A methionine at the end of a helix stood out in the binding site on PTS fructose transporter subunit IIA from Coriobacteriia: both helices of the starting design, an 85-residue minibinder, closed around it. Every structure described here was predicted, and all statements about binding were drawn from those predictions, with nothing measured.

Target sequence: MAGFIGVENVMLGRHAASRDEVLRDLADKACELGVTSNSDAVYRSFLQREDMGPTGMMEGFAIPHAKSSAITAATIIVYKNGSKLDWPSFDEQPVDICVALLVPDGEAGTTHIKLLSKTAVLLMDDDFKSLLRDADDAEAIVRAINERLEEV

Starting binder sequence: MSEREKEEGVRRIRRKLIRNALIAANMIQDMTEEAIENILKAKGEGGAARRREILDFLIEATKEVLEGLADQTRKGLEELKRILQ

Co-folded model of the target and the binder:
């Protein structure tokens, strides 16, 4: 199975000061990955989703997501911050780990739905959350995510 | 296990079960709203087949979330049984 993400999708040891700085960093990373040529459009899409309701799920994890015509391929970016940030969350706790979902507009509706469901299942799993929180190895994170984002 | 440790364990499991239920409900809401938006866009020739495809994805995605919640709820309740033995 070809992997959905690579080690270049994992941003560890970050020092963002706010949610919006994380979202900007994620949009810039999308540009580095070649999935967009317009990081500002991706950033605005992240913010637009945040305006619709909390993306913080529980216990320091968030699933920010962007759907935009500026995104050319679906991808996931993992972001681990050194400190917890004020981030609207269902459990009202601050966030230091993000699993960001980026999808093209259009047919992305079915892809986006699948990514949301898989990510929700992952973040309900204590073993997976412990791996994300404890791992300082991007390859371990990539393997865990790719294994759970199955094909076929 | 001390009584304090038991009580802390029970509170932790309670928080986890409640938070997982809230996450599942909100993620299903997000998925449903996305699917409906796409269904409303799927018009004209081939629209019925596309709407059916979107609904099939939503059904399977919803089942996955609910099965994940059920699994984590079962694990949490089994742990609670062990704590309260």
């Amino acid at each position: 199975m070809a992997g959905f993400i690579g080690v270049e999708n994992v941003m560890l040891g970050r020092h963002a000061a706010s949610r919006d700085e994380v979202l900007r960093d994620l949009a810039d990373k999308a540009c580095e990955l070649g999935v967009t040529s317009n990081s500002d459009a991706v950033y605005r899409s992240f913010l637009q989703r945040e305006d619709m309701g909390p993306t913080g799920m529980m216990e320091g994890f968030a699933i920010p997501h962007a759907k935009s015509s500026a995104i050319t391929a679906a991808t996931i970016i993992v972001y681990k911050n050194g400190s917890k940030l004020d981030w609207p969350s269902f459990d009202e706790q601050p966030v230091d780990i993000c699993v960001a979902l980026l999808v093209p507009d259009g047919e992305a509706g079915t892809t986006h739905i699948k990514l949301l469901s898989k990510t929700a299942v992952l973040l309900m799993d204590d073993d997976f959350k412990s791996l994300l929180r404890d791992a300082d190895d991007a390859e371990a994170i990539v393997r865990a995510i790719n294994e759970r984002l199955e094909e076929v | 296990m001390s009584e304090r440790e038991k009580e802390e364990g029970v509170r932790r499991i309670r928080r986890k079960l409640i938070r997982n239920a809230l996450i599942a409900a909100n993620m299903i809401q997000d998925m449903t709203e996305e699917a409906i938006e796409n269904i409303l866009k799927a018009k004209g020739e081939g629209g019925a087949a596309r709407r059916r495809e979107i609904l099939d994805f939503l059904i399977e995605a919803t089942k996955e979330v609910l099965e994940g919640l059920a699994d984590q709820t079962r694990k949490g309740l089994e742990e609670l049984k062990r704590i309260l033995q």

That methionine, M124, ended a target helix that also presented I113, L116, S117 and A120. Binder helix 1 lay between this surface and the target loops bearing M57 and F90, forming salt bridges to target R49, E59, K67 and D126. Binder helix 2 ran alongside, from target T110 to M124. Each mutant was made from, and compared with, the best design at that point, called the template.

## Mutant 1: I23K+G68P

Binder I23, in helix 1, rested against target M57, while G68, in helix 2, grazed target M124. With lysine and proline in their places, predicted affinity fell sharply, and the template was retained. No reliable bound structure emerged. A charge in a nonpolar patch and a proline within a helix were both plausible causes, but their effects could not be separated.

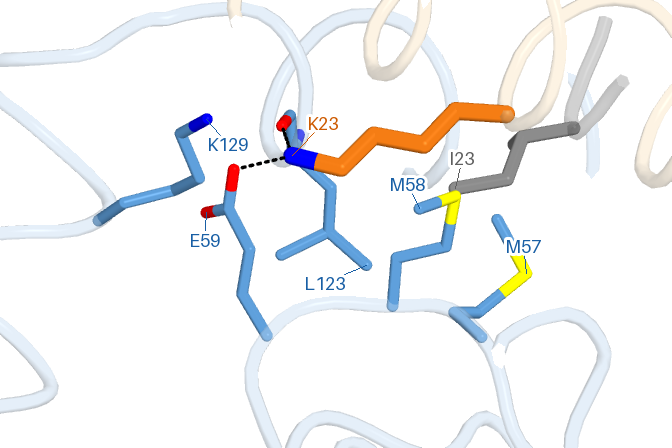
The I23K edit, with the old side chain in gray, the new one in orange, and target M57, M58, E59, L123 and K129 in blue. Throughout, dashed lines are the polar contacts of just the one model drawn; the description keeps to bonds found in a majority of the models.

## Mutant 2: N26I

Isoleucine replaced N26, a helix 1 residue lying against target F90. Predicted affinity rose, and this mutant became the template. I26 kept the F90 contact and also reached target M57. A branched hydrocarbon probably suited these nonpolar loop residues better than an amide, which is costly to remove from water.

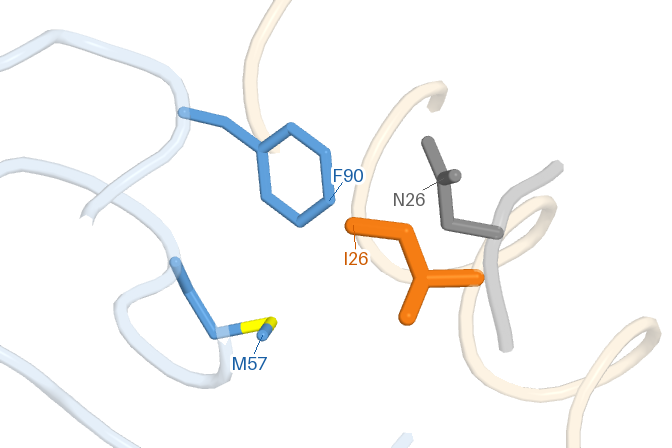
N26I beside target M57 and F90.

## Mutant 3: A61F+L69E

In helix 2, A61 made only glancing contact with target I113 and S117, and L69 leaned on target M124. The pair of edits was predicted to diminish binding greatly and was dropped. F61 pressed against target I113, L116 and S117, and E69 stayed on M124. Binder R19 gained a hydrogen bond to the M124 backbone, but binder M31, E34 and K41 lost interactions with target S117, H112 and D105, respectively. The ring may have crowded helix 1, the carboxylate may have been a poor partner for methionine, or both.

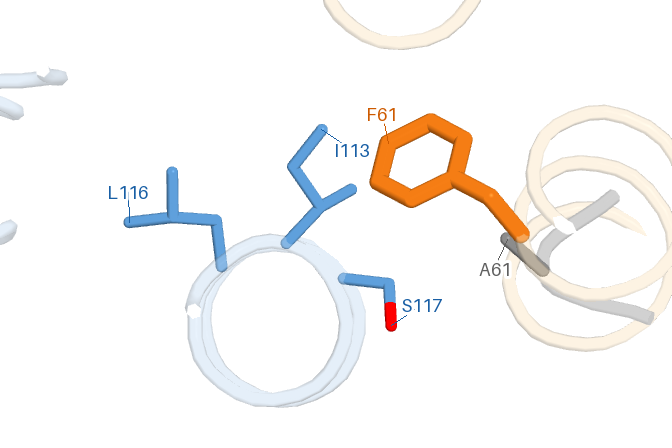
A61F with target I113, L116 and S117.

## Mutant 4: I23N

In the template, binder I23 nestled among target M57, A120, L123 and M124. Predicted affinity fell with asparagine there, so isoleucine stayed. N23 only brushed target M57, M58 and L123, and binder R19, L22 and Q72 lost contacts too. A polar side chain apparently could not fill this hydrophobic patch as well.

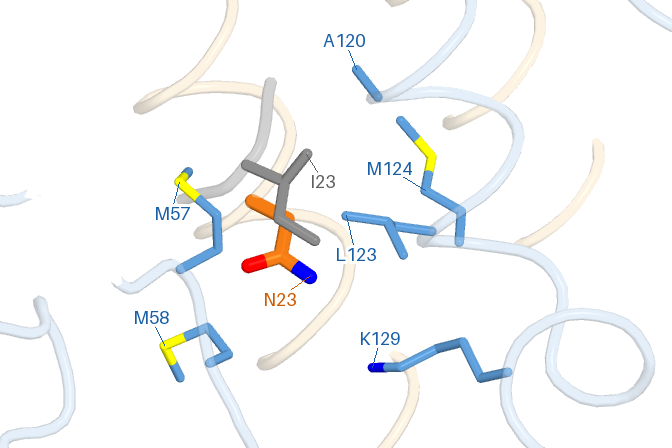
I23N among target M57, M58, A120, L123, M124 and K129.

## Mutant 5: F57Y

This edit added a hydroxyl to binder F57, which covered target T110, I113 and K114 from helix 2. Predicted affinity was essentially unchanged, and the template stood. Y57 touched only T110, suggesting that the ring's contacts with I113 and K114 had brought little net benefit.

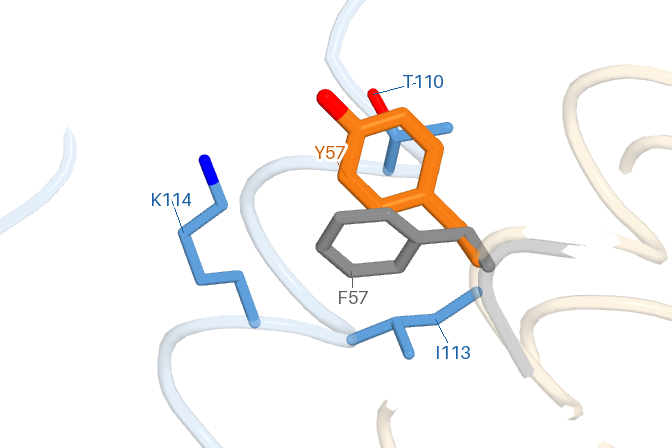
F57Y near target T110, I113 and K114.

## Mutant 6: D30P

Binder D30, in helix 1, formed a salt bridge with target R49, hydrogen-bonded to target H65 and touched target L116. Proline left predicted affinity about level and was not adopted. P30 kept only the L116 contact, and binder K41 lost its salt bridge to target D105. The aspartate's polar interactions may have done little more than repay the cost of desolvating it.

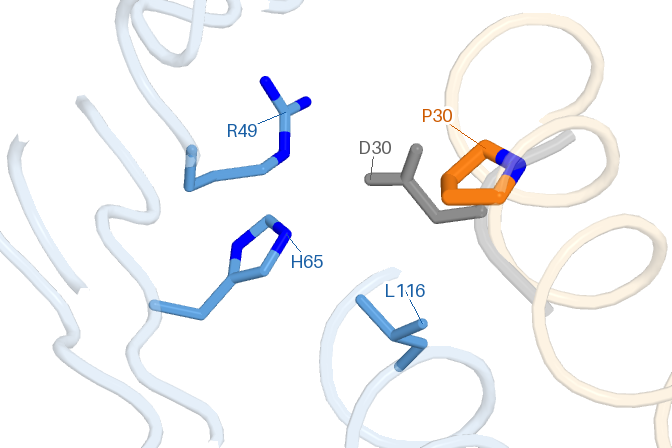
D30P with target R49, H65 and L116.

## Mutant 7: V65W

Tryptophan replaced V65, which sat in helix 2 against target S117 and A120. Predicted affinity fell steeply, and the edit was discarded. The complex could not be modelled with confidence, leaving no contacts to interpret. Because the valine faced small target residues at close range, there was probably no room for an indole.

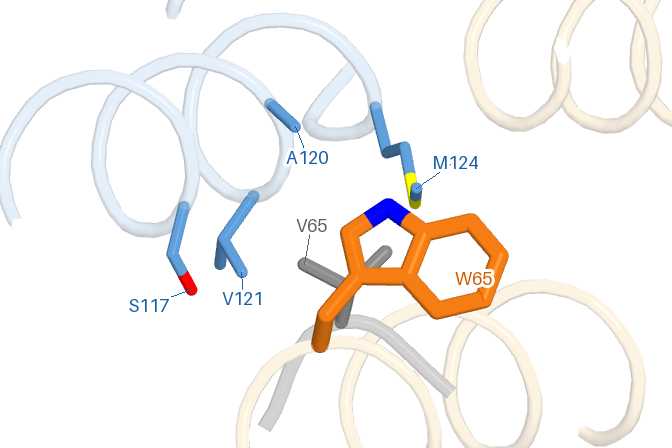
V65W opposite target S117, A120, V121 and M124.

## Mutant 8: F57T+D71R

Binder F57 lay across target T110, I113 and K114, whereas D71, farther along helix 2, had no consistent target partner. Together the edits were predicted to boost binding, and both entered the template. T57 preserved the ring's contacts, and R71 just reached target V121. Binder E53 gained contact with T110, while binder L22 left target F90. The smaller threonine may have let helix 2 settle closer, although the charge reversal could also have contributed.

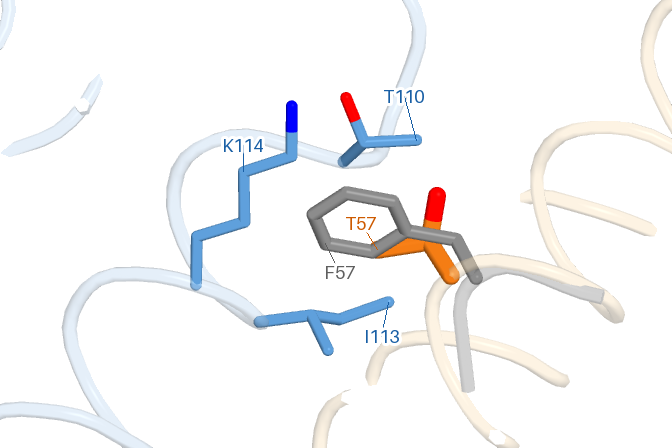
F57T against target T110, I113 and K114.

## Mutant 9: Q72E

Binder Q72, in helix 2, bordered target M124. Converting its amide to a carboxylate made no appreciable difference to predicted affinity, and glutamine was kept. E72 still touched M124, consistent with a contact made through the methylene groups that both side chains share.

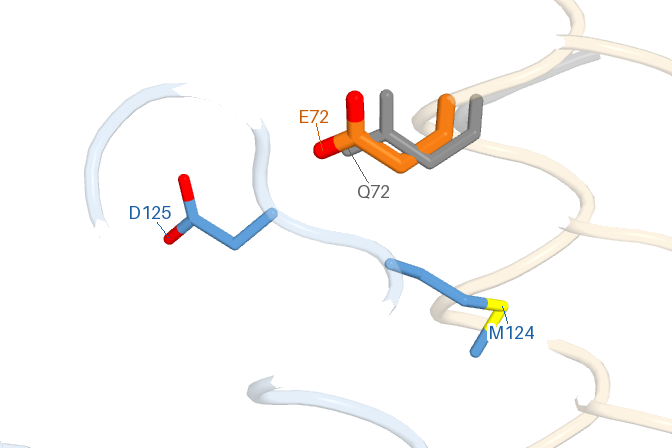
Q72E next to target M124 and D125.

## Mutant 10: M27W+Q72K

Binder M27 extended from helix 1 toward target M57, I63, L116 and A120, and Q72 flanked target M124. Predicted affinity fell for the double mutant, which was set aside. K72 remained on M124, while W27 gave up M57 and added target L101, T119 and L123. Binder L22 regained target F90, but binder D30 lost its salt bridge to target R49 and binder N38 left target G109. One like-charge pairing also gave way to another, between binder E37 and target D105. The indole may have won its extra contacts by shifting the rest of helix 1.

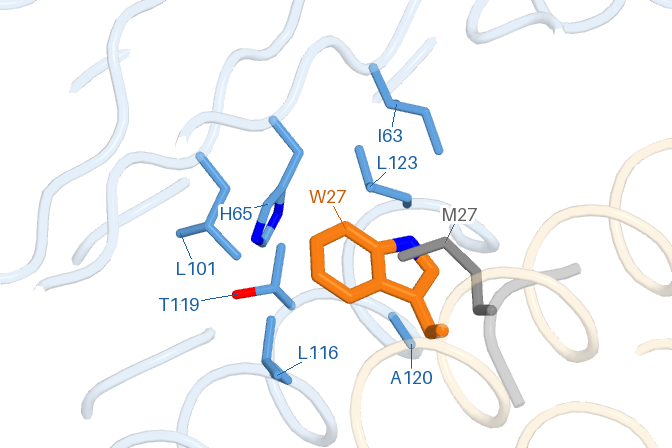
M27W among target I63, H65, L101, L116, T119, A120 and L123.

## Mutant 11: V65F

Binder V65, facing target S117 and A120, was changed to phenylalanine. The edit was predicted to diminish binding severely and was not carried forward. F65 contacted target A120 and M124, and binder E64 lost its hydrogen bond to S117. As with tryptophan, the likely problem was an aromatic ring wedged between closely spaced helices.

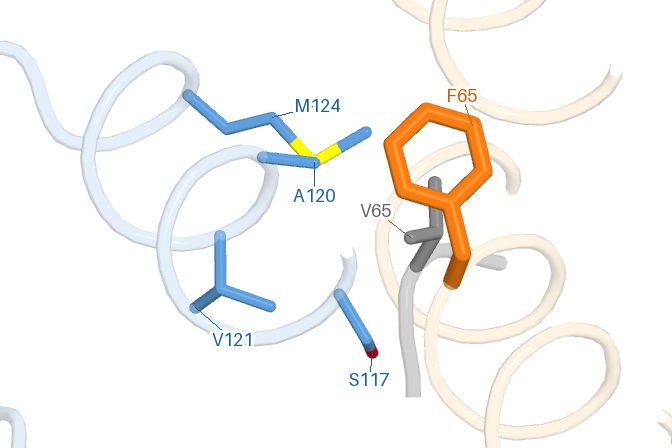
V65F facing target S117, A120, V121 and M124.

## Mutant 12: R71M

Methionine replaced binder R71, which skimmed target V121. Predicted affinity held steady, and arginine remained in the template. M71 made no lasting target contact. The positive charge thus seemed unnecessary for the gain in mutant 8, leaving F57T or the removal of D71 as likelier explanations.

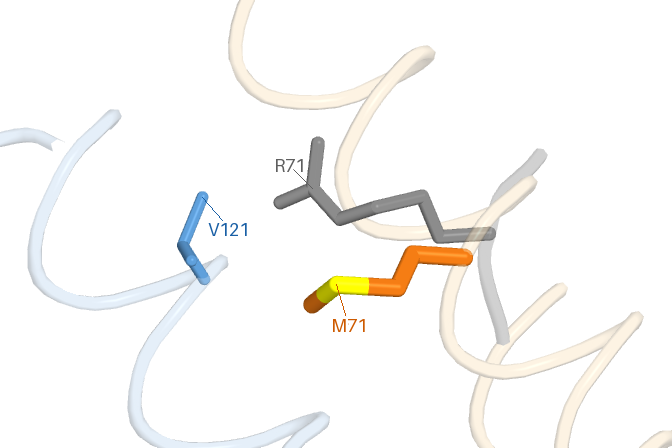
R71M near target V121.

## Mutant 13: A35I

Binder A35, in helix 1, was in marginal contact with target I113. On its enlargement to isoleucine, predicted affinity fell a long way, so alanine was retained. I35 met I113 more fully, but binder N38 and E53 came away from target G109 and T110, respectively. The added bulk probably propped both binder helices off that loop.

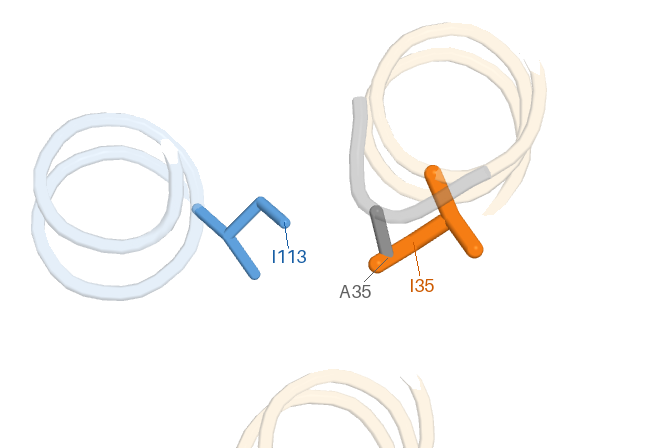
A35I beside target I113.

## Mutant 14: I23V

This edit shortened binder I23, then in contact with target A120, L123 and M124, by one carbon. Predicted affinity scarcely moved, and the template was unchanged. V23 retained only the M124 contact. Set against the asparagine result, this suggested that nonpolar character mattered more here than the exact reach of the side chain.

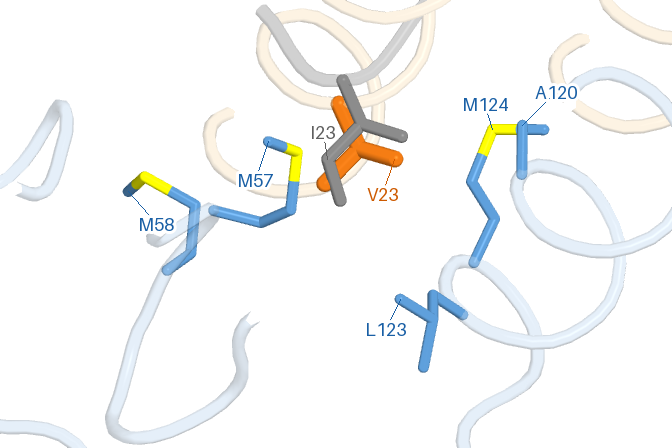
I23V with target M57, M58, A120, L123 and M124.

## Mutant 15: D30Q

Binder D30, salt-bridged to target R49, was exchanged for the longer, neutral glutamine. Predicted affinity rose, and the edit joined the template. Q30 only lightly touched target R49, P54, H65 and F90. Elsewhere, binder E34 reached target A108 and binder R50 hydrogen-bonded to the backbone of target G106, while binder K41 was no longer close to the like-charged target K67. Binder M27 and V65 lost contact with target I63 and A120, respectively. The local contacts did not explain the gain, which may have come from easier desolvation or a small repositioning of the binder.

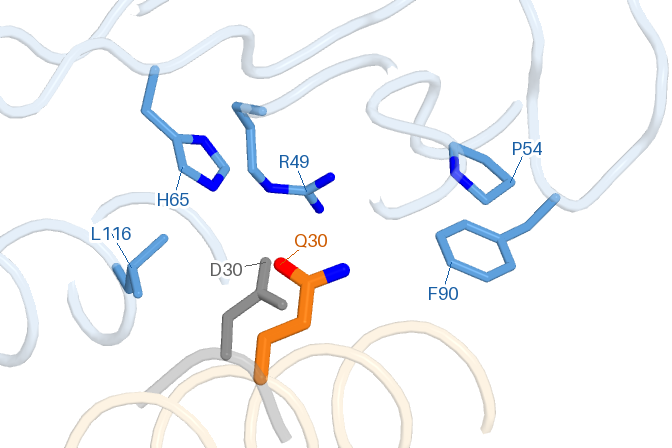
D30Q among target R49, P54, H65, F90 and L116.

## Mutant 16: N38E+L40E

Late in helix 1, N38 lay against target A108 and G109, and L40 had no regular contact with the target. Glutamate at both positions gave about the same predicted affinity, and neither edit was kept. E38 held the same loop residues, and E40 stayed out of the interface. Binder I54 and E64 picked up contacts with target G109 and K118, respectively, to no evident benefit. Both new charges were probably accessible to water.

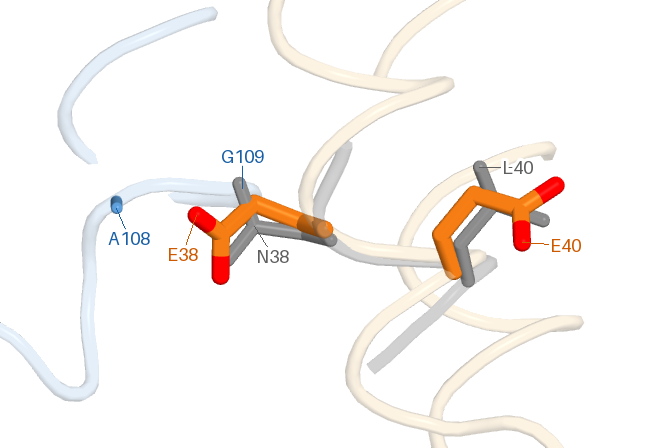
N38E+L40E with target A108 and G109.

## Mutant 17: N38Q

Glutamine lengthened binder N38, the neighbor of target A108 and G109, while preserving its amide. The edit was predicted neither to boost nor to diminish binding appreciably, and the template stood. Q38 touched the same residues, so this edge position appeared to accept several polar side chains.

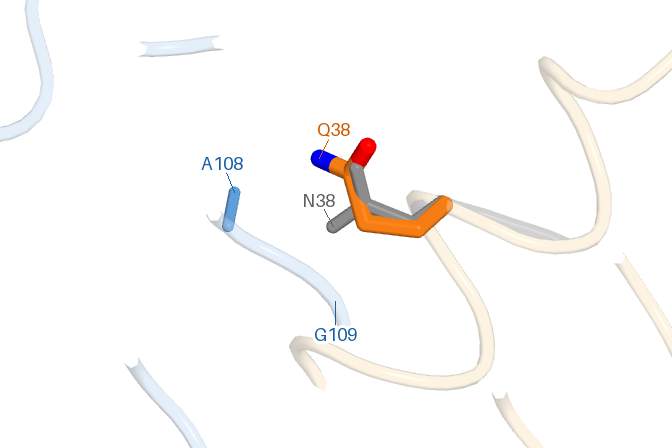
N38Q alongside target A108 and G109.

## Mutant 18: Q72K

Lysine replaced binder Q72 beside target M124, this time as a single edit. Predicted affinity stayed much as it was, and the edit was not adopted. K72 contacted target M124 and D125, and binder E64 gained contact with target K118, but binder N20 lost its hydrogen bond to the M124 backbone. Position 72 seemed indifferent to charge. This pointed to M27W as the liability in mutant 10, although the templates differed.

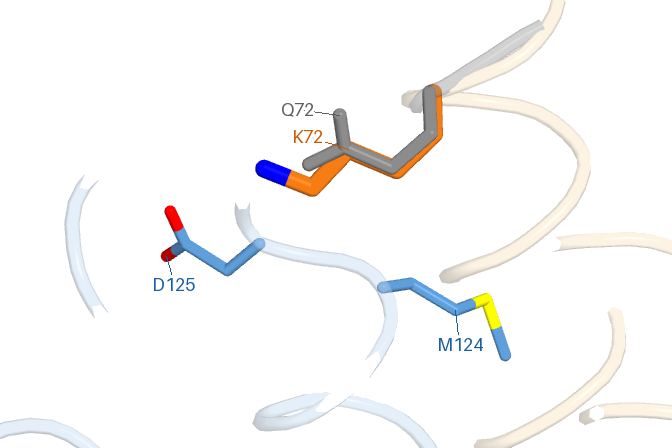
Q72K beside target M124 and D125.

## The best design

Mutant 15 was the best design overall, carrying N26I+D30Q+F57T+D71R, and its predicted affinity was far above that of the start.

Final binder sequence: MSEREKEEGVRRIRRKLIRNALIAAIMIQQMTEEAIENILKAKGEGGAARRREILDTLIEATKEVLEGLARQTRKGLEELKRILQ

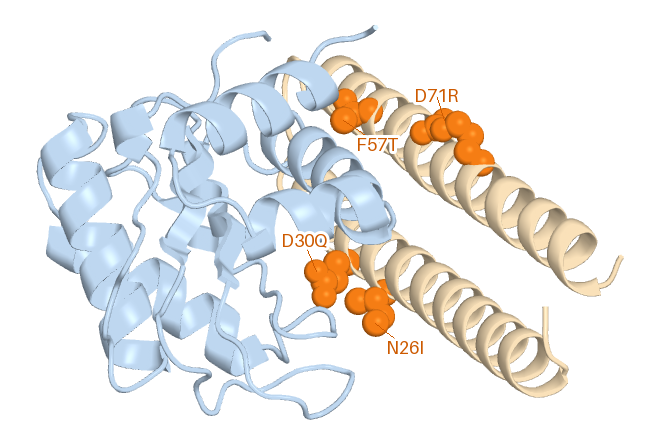
The final complex, with the target in pale blue, the binder in pale orange, and side chains that differ from the start as orange spheres.

## What the predictions favored

The predictions favored a nonpolar face on binder helix 1: isoleucine or valine at 23 against target M124, isoleucine at 26 against target M57 and F90, and methionine at 27 against target L116 and A120. Binder M31, never varied, extended this face to target I113, and binder L69 flanked M124 from helix 2. Neutral glutamine was preferred at binder position 30, even at the cost of a salt bridge, and threonine sufficed at 57.

Polar contacts surrounded this core in the final model. Binder K16 and R19 paired with target D126, R19 also with target E59, binder E34 with target K67 and H112, and binder E64 with target S117 and K118. Binder N20 and R50 hydrogen-bonded to the target backbone. None of these was edited, so their individual worth remained untested. Binder positions 38, 40, 71 and 72 tolerated changes in charge.

The predictions argued against a polar residue at binder position 23 and, most strongly, against added bulk where the binder ran close to the target helix. They favored alanine at 35 and valine at 65. Large rings at 27 and 61, proline at 68 and glutamate at 69 were also suspect, though each was seen only alongside another edit. Overall, modelled binding was best with moderately sized hydrophobic side chains on the target's nonpolar patches and small ones where the helices met.